# Mutations at the interface of an antibody Fv and formate dehydrogenase

The starting design was an antibody Fv modelled against formate dehydrogenase from unclassified Porticoccaceae, possibly a single domain of it. Every structure and every effect on binding described here was computed rather than measured.

Target: MSESKLQRLVDMINQIALNMSANGGEQMVADQVAQHLEKFWAPPMKALITQQPLGVDIGLTPIAQIAVQSLLKIQQAKLD

Starting design: VH: EVQLVQSGAEVKKPGASVKVSCKASGYTFTEYFIYWVRQAPGQGLEWIGEILPYFDETNFNEKFKSRATLTVDTSTSTAYLELSSLRSEDTAVYYCARKGFFSYWGQGTLVTVSS VL: DIQMTQSPSSLSASVGDRVTITCKASQNIGNDLAWFQQKPGKAPKGLIRSASTLLSGVPSRFSGSGSGTDFTLTISSLQPEDFATYYCQQGYTFPLTFGQGTKVEIK

The two are predicted to dock like this:
């Protein structure tokens, strides 16, 4: 069964958050994940992950969910 | 500067298909979802579905999933809605819109389904 | 599907009036609610996102409030260009759904 593009991105974010989990508390780790995504992910990848409805469980861990919301705030701040 | 320009009005018979285009300009087409909404005469708004051009990633209202196809052509920055097996109740104005922090909508495309 | 119910379905008002439109969701949607304005023959225009965040270019007489299931759009002093139909829309889960609309007419 093939894995969707969205599911691949979710798995990547969850892994990144896990890898950074020793760096500090939940909000600090989430912010570091968001900065990583902002710096290294292509704009369409960021669009796909940040524009999912909050009521749809796509499989993000709690830290990853906070990170995606932080990334959305970063992107909103860039718009005039 | 951001514009979504839709194809012209269509008249179709029941059972036919229609394909509405939505040409985007003024922004990077691949980076935003385009969603489709319709409005029957004198009625409210109904969400059909959405597509992210870069990945061809789609989400559908289950009501339309068996009859609606969303596609894009990134070389022309154009999104398409195709609706098959048309019925008279599919008569509506069909809109495309860019998902995001600003309100950008196409001008609408009237599709009339009549015998 | 999340059902969105607006009240009233229509209202008559005069220029300068304070107008309040309500929108009720059939389940908790957090603050994931948008408001749109539509004039006859025109595409909808976004006014508010996230229940209370005014979109760029929208006059400050428009405001939104609420969370959970009960939401309100307020026009503090109605202007001639505000006579239109208003729709709420939840973005919390698929399918995205709209309220049935509230028509604001000249008294």
């Amino acid at each position: 069964m093939s894995e969707s593009k969205l599911q691949r991105l979710v798995d990547m974010i969850n892994q990144i958050a896990l890898n950074m989990s020793a760096n500090g508390g939940e909000q600090m780790v989430a912010d570091q994940v968001a900065q990583h995504l902002e710096k290294f992910w292509a704009p369409p990848m960021k669009a796909l992950i940040t524009q999912q409805p909050l009521g749809v469980d796509i499989g993000l861990t709690p830290i990853a969910q906070i990170a995606v919301q932080s990334l959305l705030k970063i992107q909103q701040a860039k718009l005039d | 500067e951001v514009q979504l320009v839709q194809s012209g009005a269509e008249v179709k018979k029941p059972g036919a298909s229609v394909k509405v285009s939505c040409k985007a300009s003024g922004y990077t087409f691949t980076e935003y979802f385009i969603y489709w909404v319709r409005q029957a005469p004198g009625q409210g708004l109904e969400w059909i579905g959405e597509i992210l051009p870069y990945f061809d990633e789609t989400n559908f209202n289950e009501k339309f999933k068996s009859r609606a196809t969303l596609t894009v052509d990134t070389s022309t920055s154009t999104a398409y809605l195709e609706l098959s097996s048309l019925r008279s109740e599919d008569t509506a104005v069909y809109y495309c819109a860019r998902k995001g922090f600003f309100s950008y909508w196409g001008q609408g495309t009237l599709v009339t389904v009549s015998s | 599907d999340i059902q969105m119910t607006q009240s009233p379905s229509s209202l008559s008002a005069s220029v300068g009036d304070r107008v309040t439109i309500t929108c009720k969701a059939s389940q908790n949607i957090g603050n994931d609610l948008a408001w749109f304005q539509q004039k006859p023959g025109k595409a909808p225009k976004g006014l508010i996102r996230s229940a209370s965040t005014l979109l760029s270019g929208v006059p400050s007489r428009f405001s939104g409030s609420g969370s959970g299931t009960d939401f309100t759009l307020t026009i503090s002093s109605l202007q001639p260009e505000d006579f239109a139909t208003y729709y709420c829309q939840q973005g919390y889960t698929f399918p995205l759904t709209f309220g049935q609309g509230t028509k604001v007419e000249i008294k």

Numbering is sequential along each chain. Antibody residues are marked heavy or light, and all others belong to the target.

Heavy Glu31, Phe33, Leu52, Tyr54, Phe55 and Glu57 covered a largely nonpolar helical patch around Pro44 and Leu48. Heavy Lys99 hydrogen-bonded to the Gln51 backbone, and heavy Phe101 and Phe102 met Leu79 near the target's C-terminus. Light Tyr92 and Phe94 lay along the loop from Pro53 to Val56. Each mutant was built on and compared with the reference, the best design up to that point.

## Heavy CDR3 and the light-chain contacts

With heavy glutamate 57 to valine, heavy phenylalanine 101 to threonine and light glycine 30 to arginine, predicted binding was enhanced. Heavy Val57 kept Leu48 and added Ser2, plausibly suiting the nonpolar patch better than a carboxylate. Heavy Thr101 kept Leu79 but gave up Leu72, Gln75 and Gln76, while light Arg30 grazed Leu54. Heavy Tyr32 replaced heavy Phe102 against Leu79, and light Arg49 gained a salt bridge to Asp80. All three mutations were carried forward, their separate contributions unresolved.

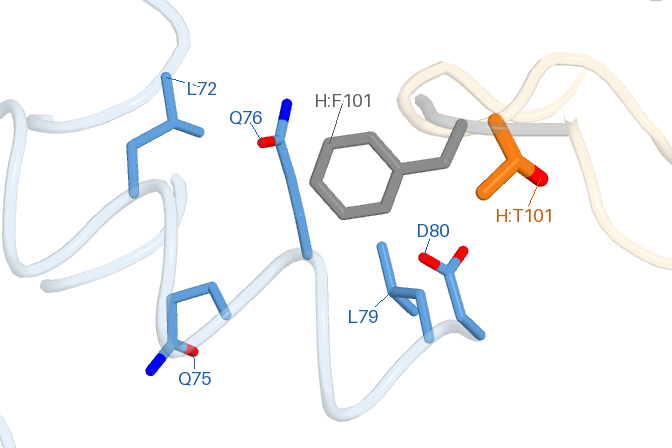
Heavy phenylalanine 101 (gray) to threonine (orange), with target Leu72, Gln75, Gln76, Leu79 and Asp80 (blue). Throughout, dashed lines are the polar contacts of just the one model drawn; some don't hold up in repeat predictions, and the text doesn't count them.

The next mutant combined heavy threonine 101 to alanine, light aspartate 32 to serine and light phenylalanine 94 to leucine. Predicted binding was greatly diminished, and no reliable pose emerged. The smaller side chains may have left Leu79, Pro53 and Val56 poorly covered.

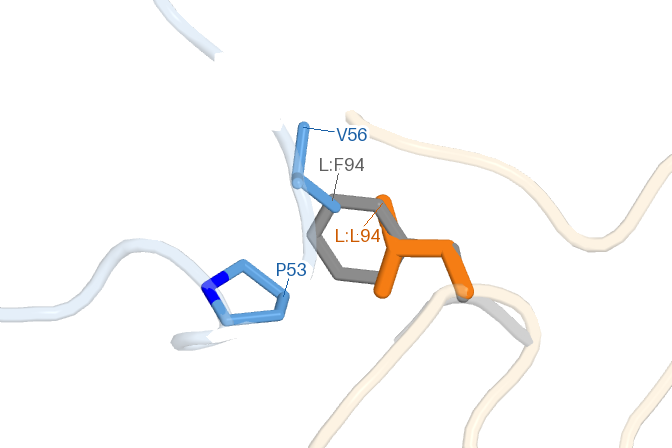
Light phenylalanine 94 to leucine, beside target Pro53 and Val56.

Light asparagine 31 to serine, leucine 55 to valine and glycine 91 to glutamine were modelled together and appeared to enhance binding. Light Ser31, like the asparagine, made no lasting contact, light Val55 newly brushed Asp80, and light Gln91 only skimmed Pro53. Light Arg49 gained a hydrogen bond to the Gln76 backbone while heavy Tyr32 loosened from Leu79, so the benefit may have been indirect. This mutant became the reference.

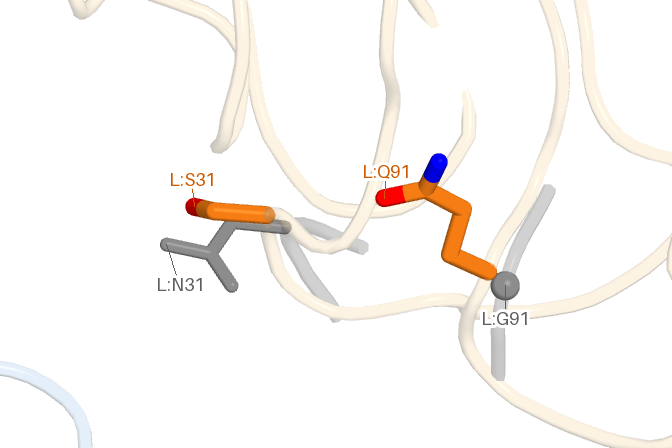
Light glycine 91 to glutamine and asparagine 31 to serine, with no target residue near enough to draw.

## Heavy CDR2 and light CDR3

Judged against the reference, heavy leucine 52 to serine with heavy phenylalanine 55 to lysine conferred much weaker predicted binding. The complex could not be placed with confidence. The leucine had rested on Leu48 and the phenylalanine on Lys5, Pro44, Met45 and Leu48. Polar replacements probably sacrificed this hydrophobic cover, and the lysine may also have been repelled by Lys5.

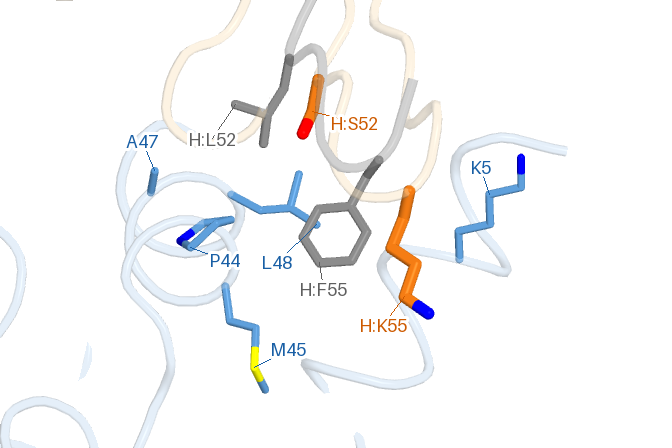
Heavy phenylalanine 55 to lysine and leucine 52 to serine, with target Lys5, Pro44, Met45, Ala47 and Leu48.

Light aspartate 32 to serine, arginine 49 to glutamate and tyrosine 92 to proline gave a large loss in computed affinity, with no dependable pose. Light Tyr92 had covered Leu54 and Gly55 and formed a main-chain hydrogen bond with Gly55. Proline lacks both the aromatic ring and an amide hydrogen, and the charge reversal at light 49 probably disrupted hydrogen bonding to Gln76.

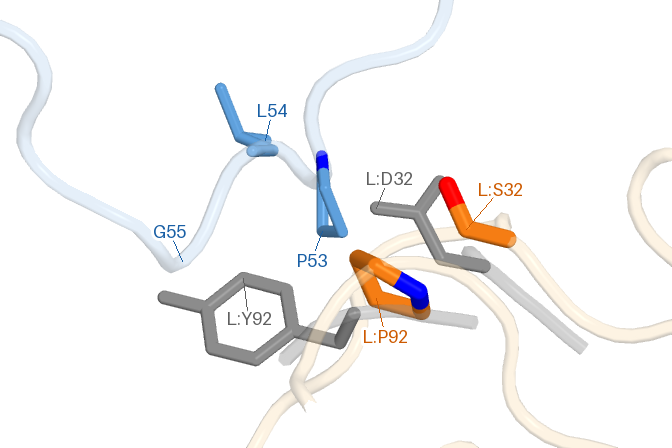
Light tyrosine 92 to proline and aspartate 32 to serine, overlaid on the reference pose beside target Pro53, Leu54 and Gly55.

The mutant carrying heavy glutamate 31 to methionine and heavy leucine 52 to methionine was expected to bind far less avidly than the reference. Heavy Met31 retained Pro43 and Pro44, but heavy Met52 shifted from Leu48 to Pro44. Heavy Thr101 lost Leu79 and light Arg49 lost its bond to the Gln76 backbone, suggesting a disturbance that spread across the interface.

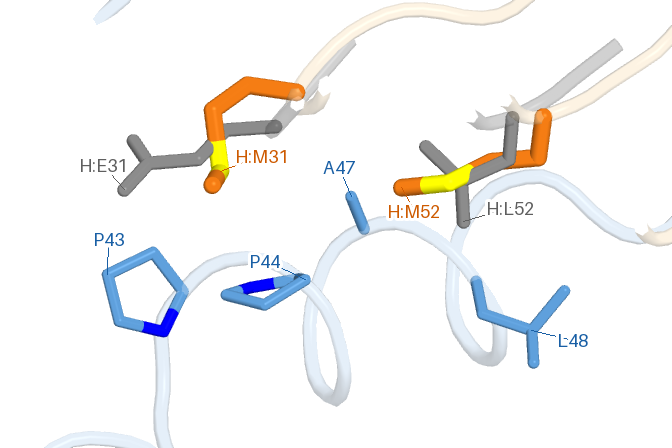
Heavy glutamate 31 and leucine 52, each to methionine, with target Pro43, Pro44, Ala47 and Leu48.

In the presence of heavy leucine 52 to tyrosine, heavy glycine 100 to aspartate and light serine 56 to phenylalanine, predicted binding fell sharply. Heavy Tyr52 kept Leu48, added Pro44 and Ala47, and hydrogen-bonded to the Pro44 backbone. However, heavy Glu31 left Pro43 and Pro44, heavy Asp100 and Thr101 came away from Leu79, and light Phe56 lost the serine's contact with Asp80. These losses apparently outweighed the local gain.

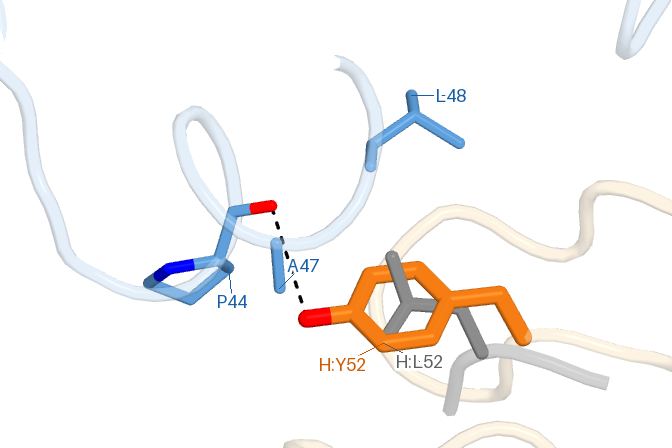
Heavy leucine 52 to tyrosine, with target Pro44, Ala47 and Leu48.

Heavy valine 57 to leucine was examined with light tyrosine 92 to asparagine. Computed binding was much diminished, and the pose was uncertain. Asparagine offered less surface for Leu54 and Gly55, although the longer leucine might also have crowded Ser2 and Leu48.

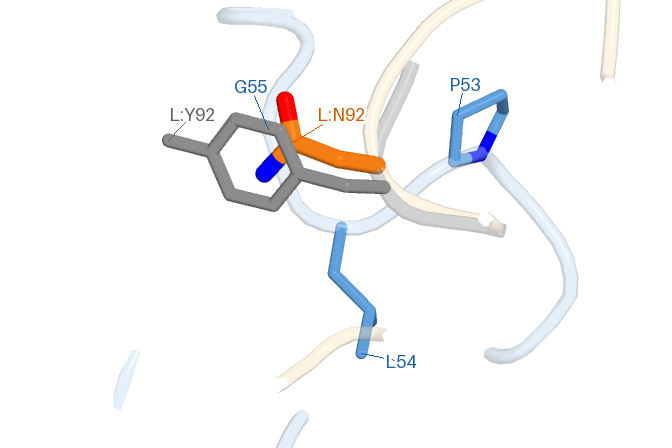
Light tyrosine 92 to asparagine, with target Pro53, Leu54 and Gly55.

Modelled next were heavy phenylalanine 55 to lysine, light glutamine 91 to tyrosine and light leucine 96 to tryptophan, which appeared to impair binding severely. No convincing pose resulted. Lysine again replaced the ring on the helical patch, and the bulky aromatics may not have fitted where their predecessors had just reached Pro53.

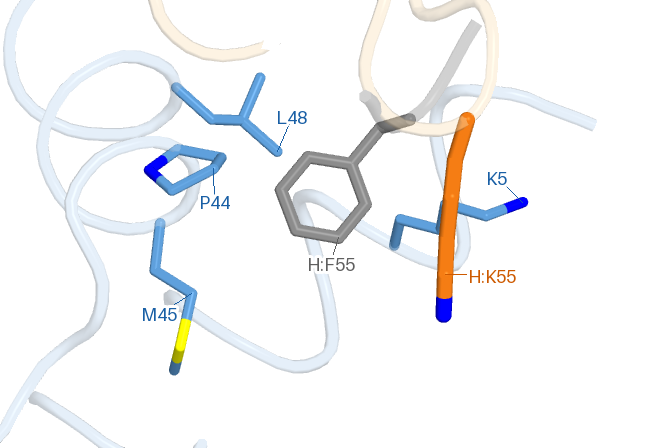
Heavy phenylalanine 55 to lysine, overlaid on the reference pose with target Lys5, Pro44, Met45 and Leu48.

Relative to the reference, heavy phenylalanine 55 to tryptophan, light serine 56 to histidine and light threonine 93 to methionine conferred far poorer predicted binding. Light His56 and Met93 preserved the contacts with Asp80 and Gly55, respectively. Heavy Trp55 held Lys5 and Leu48 but lost Pro44 and Met45, suggesting that ring shape mattered as well as hydrophobicity.

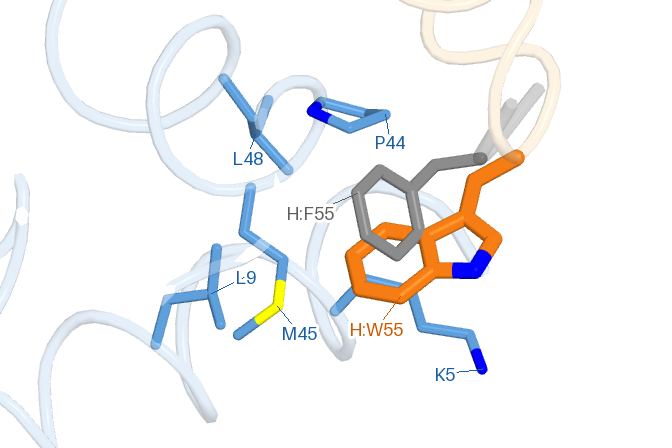
Heavy phenylalanine 55 to tryptophan, with target Lys5, Leu9, Pro44, Met45 and Leu48.

## Around target Leu79 and Leu54

Heavy threonine 101 to phenylalanine, light threonine 93 to isoleucine and light phenylalanine 94 to tyrosine produced a large drop in computed affinity. Heavy Phe101 regained Leu72, Gln75 and Gln76, heavy Phe102 returned to Leu79, and the mutated light residues kept their partners. Light Tyr92 gained a backbone hydrogen bond with Leu54, while light Arg49 lost its bond to the Gln76 backbone. These mostly richer contacts did not explain the result.

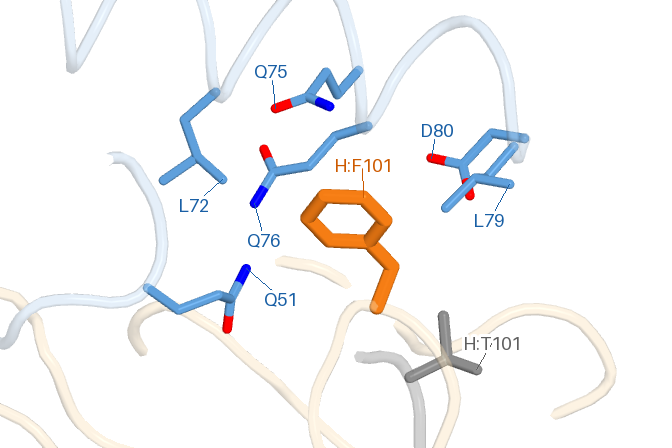
Heavy threonine 101 to phenylalanine, with target Gln51, Leu72, Gln75, Gln76, Leu79 and Asp80.

The mutant with heavy glycine 100 to alanine and light aspartate 32 to glutamate was predicted to bind more avidly than the reference. Heavy Ala100 remained at the fringe of Leu79. Light Glu32 settled against Leu54, which the aspartate had only grazed, plausibly because its extra methylene extended its reach. The bond from light Arg49 to the Gln76 backbone was lost here too, so it seemed dispensable. Both mutations were kept.

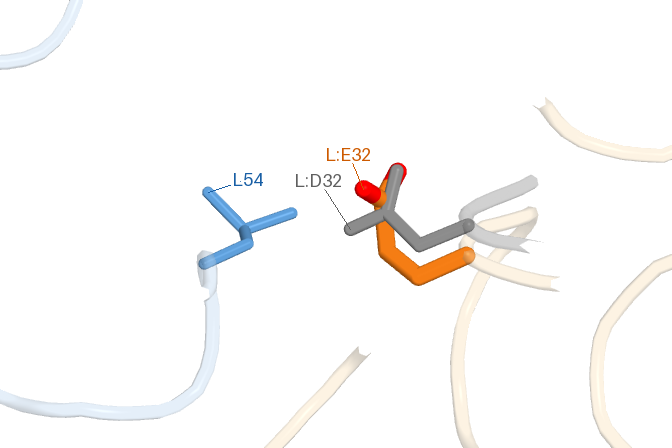
Light aspartate 32 to glutamate, beside target Leu54.

With heavy threonine 30 to alanine, light glutamine 91 to threonine and light leucine 96 to asparagine, modelled binding appeared diminished. Heavy Ala30 and light Thr91 kept marginal contacts with Pro44 and Pro53, respectively, whereas polar light Asn96 no longer reached Pro53. Such small changes left the cause unclear.

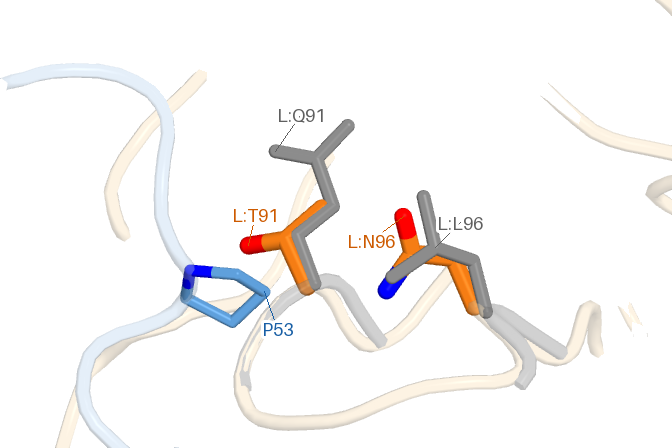
Light glutamine 91 to threonine and leucine 96 to asparagine, beside target Pro53.

Heavy tyrosine 32 to glutamate, heavy threonine 101 to serine and light tyrosine 92 to aspartate were examined together. Predicted binding was reduced. Light Asp92 kept the main-chain bond and added another hydrogen bond to the Gly55 backbone, but no longer covered Leu54 and Gly55. Both heavy residues drew back from Leu79, and light Arg49 lost its hydrogen bond to Gln76. The new polar contact apparently could not compensate.

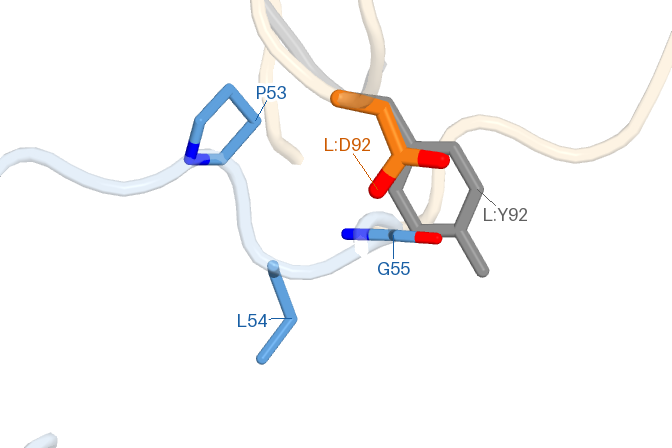
Light tyrosine 92 to aspartate, with target Pro53, Leu54 and Gly55.

Heavy alanine 100 to leucine, heavy threonine 101 to phenylalanine and light arginine 30 to glycine appeared to impair binding when modelled. Heavy Leu100 lay more closely against Leu79, and heavy Phe101 spanned Gln76, Leu79 and Asp80. Light Gly30, however, gave up the arginine's contact with Leu54. That loss, the added bulk in heavy CDR3, or both may have been responsible.

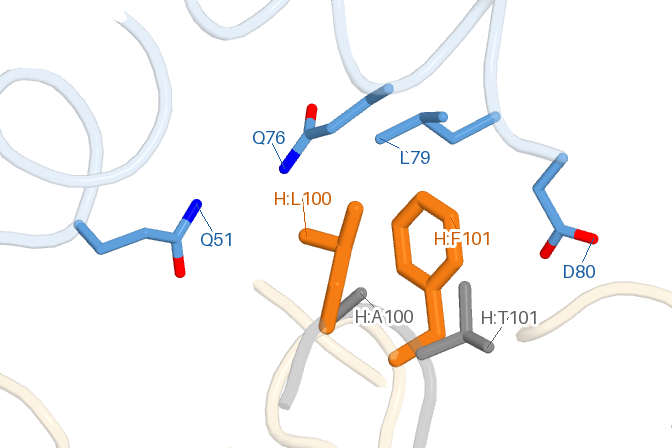
Heavy threonine 101 to phenylalanine and alanine 100 to leucine, with target Gln51, Gln76, Leu79 and Asp80.

Judged against the reference, heavy tyrosine 54 to valine, light arginine 30 to leucine and light tyrosine 92 to aspartate conferred greatly reduced predicted binding. No trustworthy pose was found. Removing the rings over Pro44 and Leu54 probably weakened the helical and loop contacts at once.

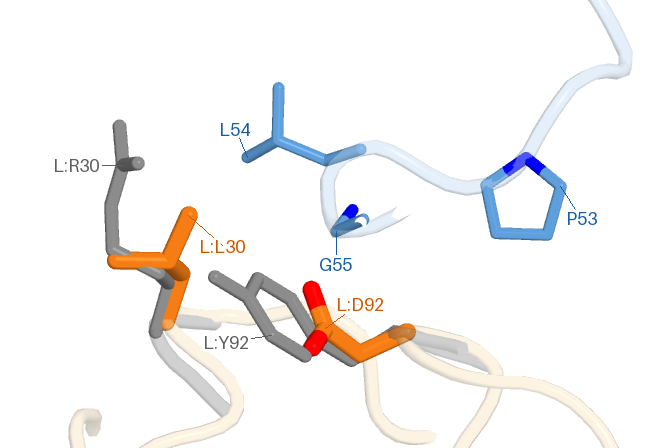
Light tyrosine 92 to aspartate and arginine 30 to leucine, overlaid on the reference pose with target Pro53, Leu54 and Gly55.

## The whole interface

The best design carried heavy Val57, Ala100 and Thr101 with light Arg30, Ser31, Glu32, Val55 and Gln91. Its interface was confidently modelled, and its predicted binding far exceeded that of the starting design.

Final design: VH: EVQLVQSGAEVKKPGASVKVSCKASGYTFTEYFIYWVRQAPGQGLEWIGEILPYFDVTNFNEKFKSRATLTVDTSTSTAYLELSSLRSEDTAVYYCARKATFSYWGQGTLVTVSS VL: DIQMTQSPSSLSASVGDRVTITCKASQNIRSELAWFQQKPGKAPKGLIRSASTLVSGVPSRFSGSGSGTDFTLTISSLQPEDFATYYCQQQYTFPLTFGQGTKVEIK

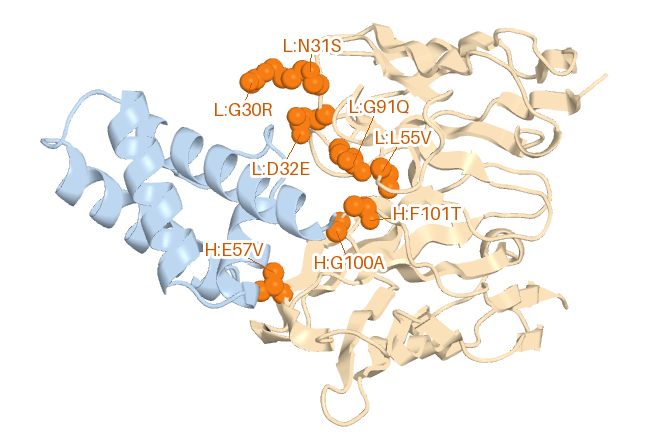
The final complex, with the target pale blue, the antibody pale orange and side chains that differ from the start as orange spheres.

The predictions favored coverage of three target regions, although no mutation was tested alone. On the Pro44 to Leu48 patch they favored aromatic and aliphatic side chains, namely heavy Phe33, Leu52, Tyr54, Phe55 and Val57, flanked by heavy Glu31 and by heavy Lys99 bonded to the Gln51 backbone. On the Pro53 to Val56 loop they favored the rings of light Tyr92 and Phe94, with the long side chains of light Arg30 and Glu32 reaching Leu54. Near the C-terminus they favored compact heavy Ala100 and Thr101 by Leu79, and light Arg49 as a hydrogen-bond donor to Gln76.

Every mutant that replaced heavy Leu52, heavy Phe55, light Tyr92 or light Phe94 fared worse, even when the substitute was similar. The predictions therefore argued against polar or reshaped side chains at these positions, and against adding bulk to heavy CDR3 merely to gain contacts.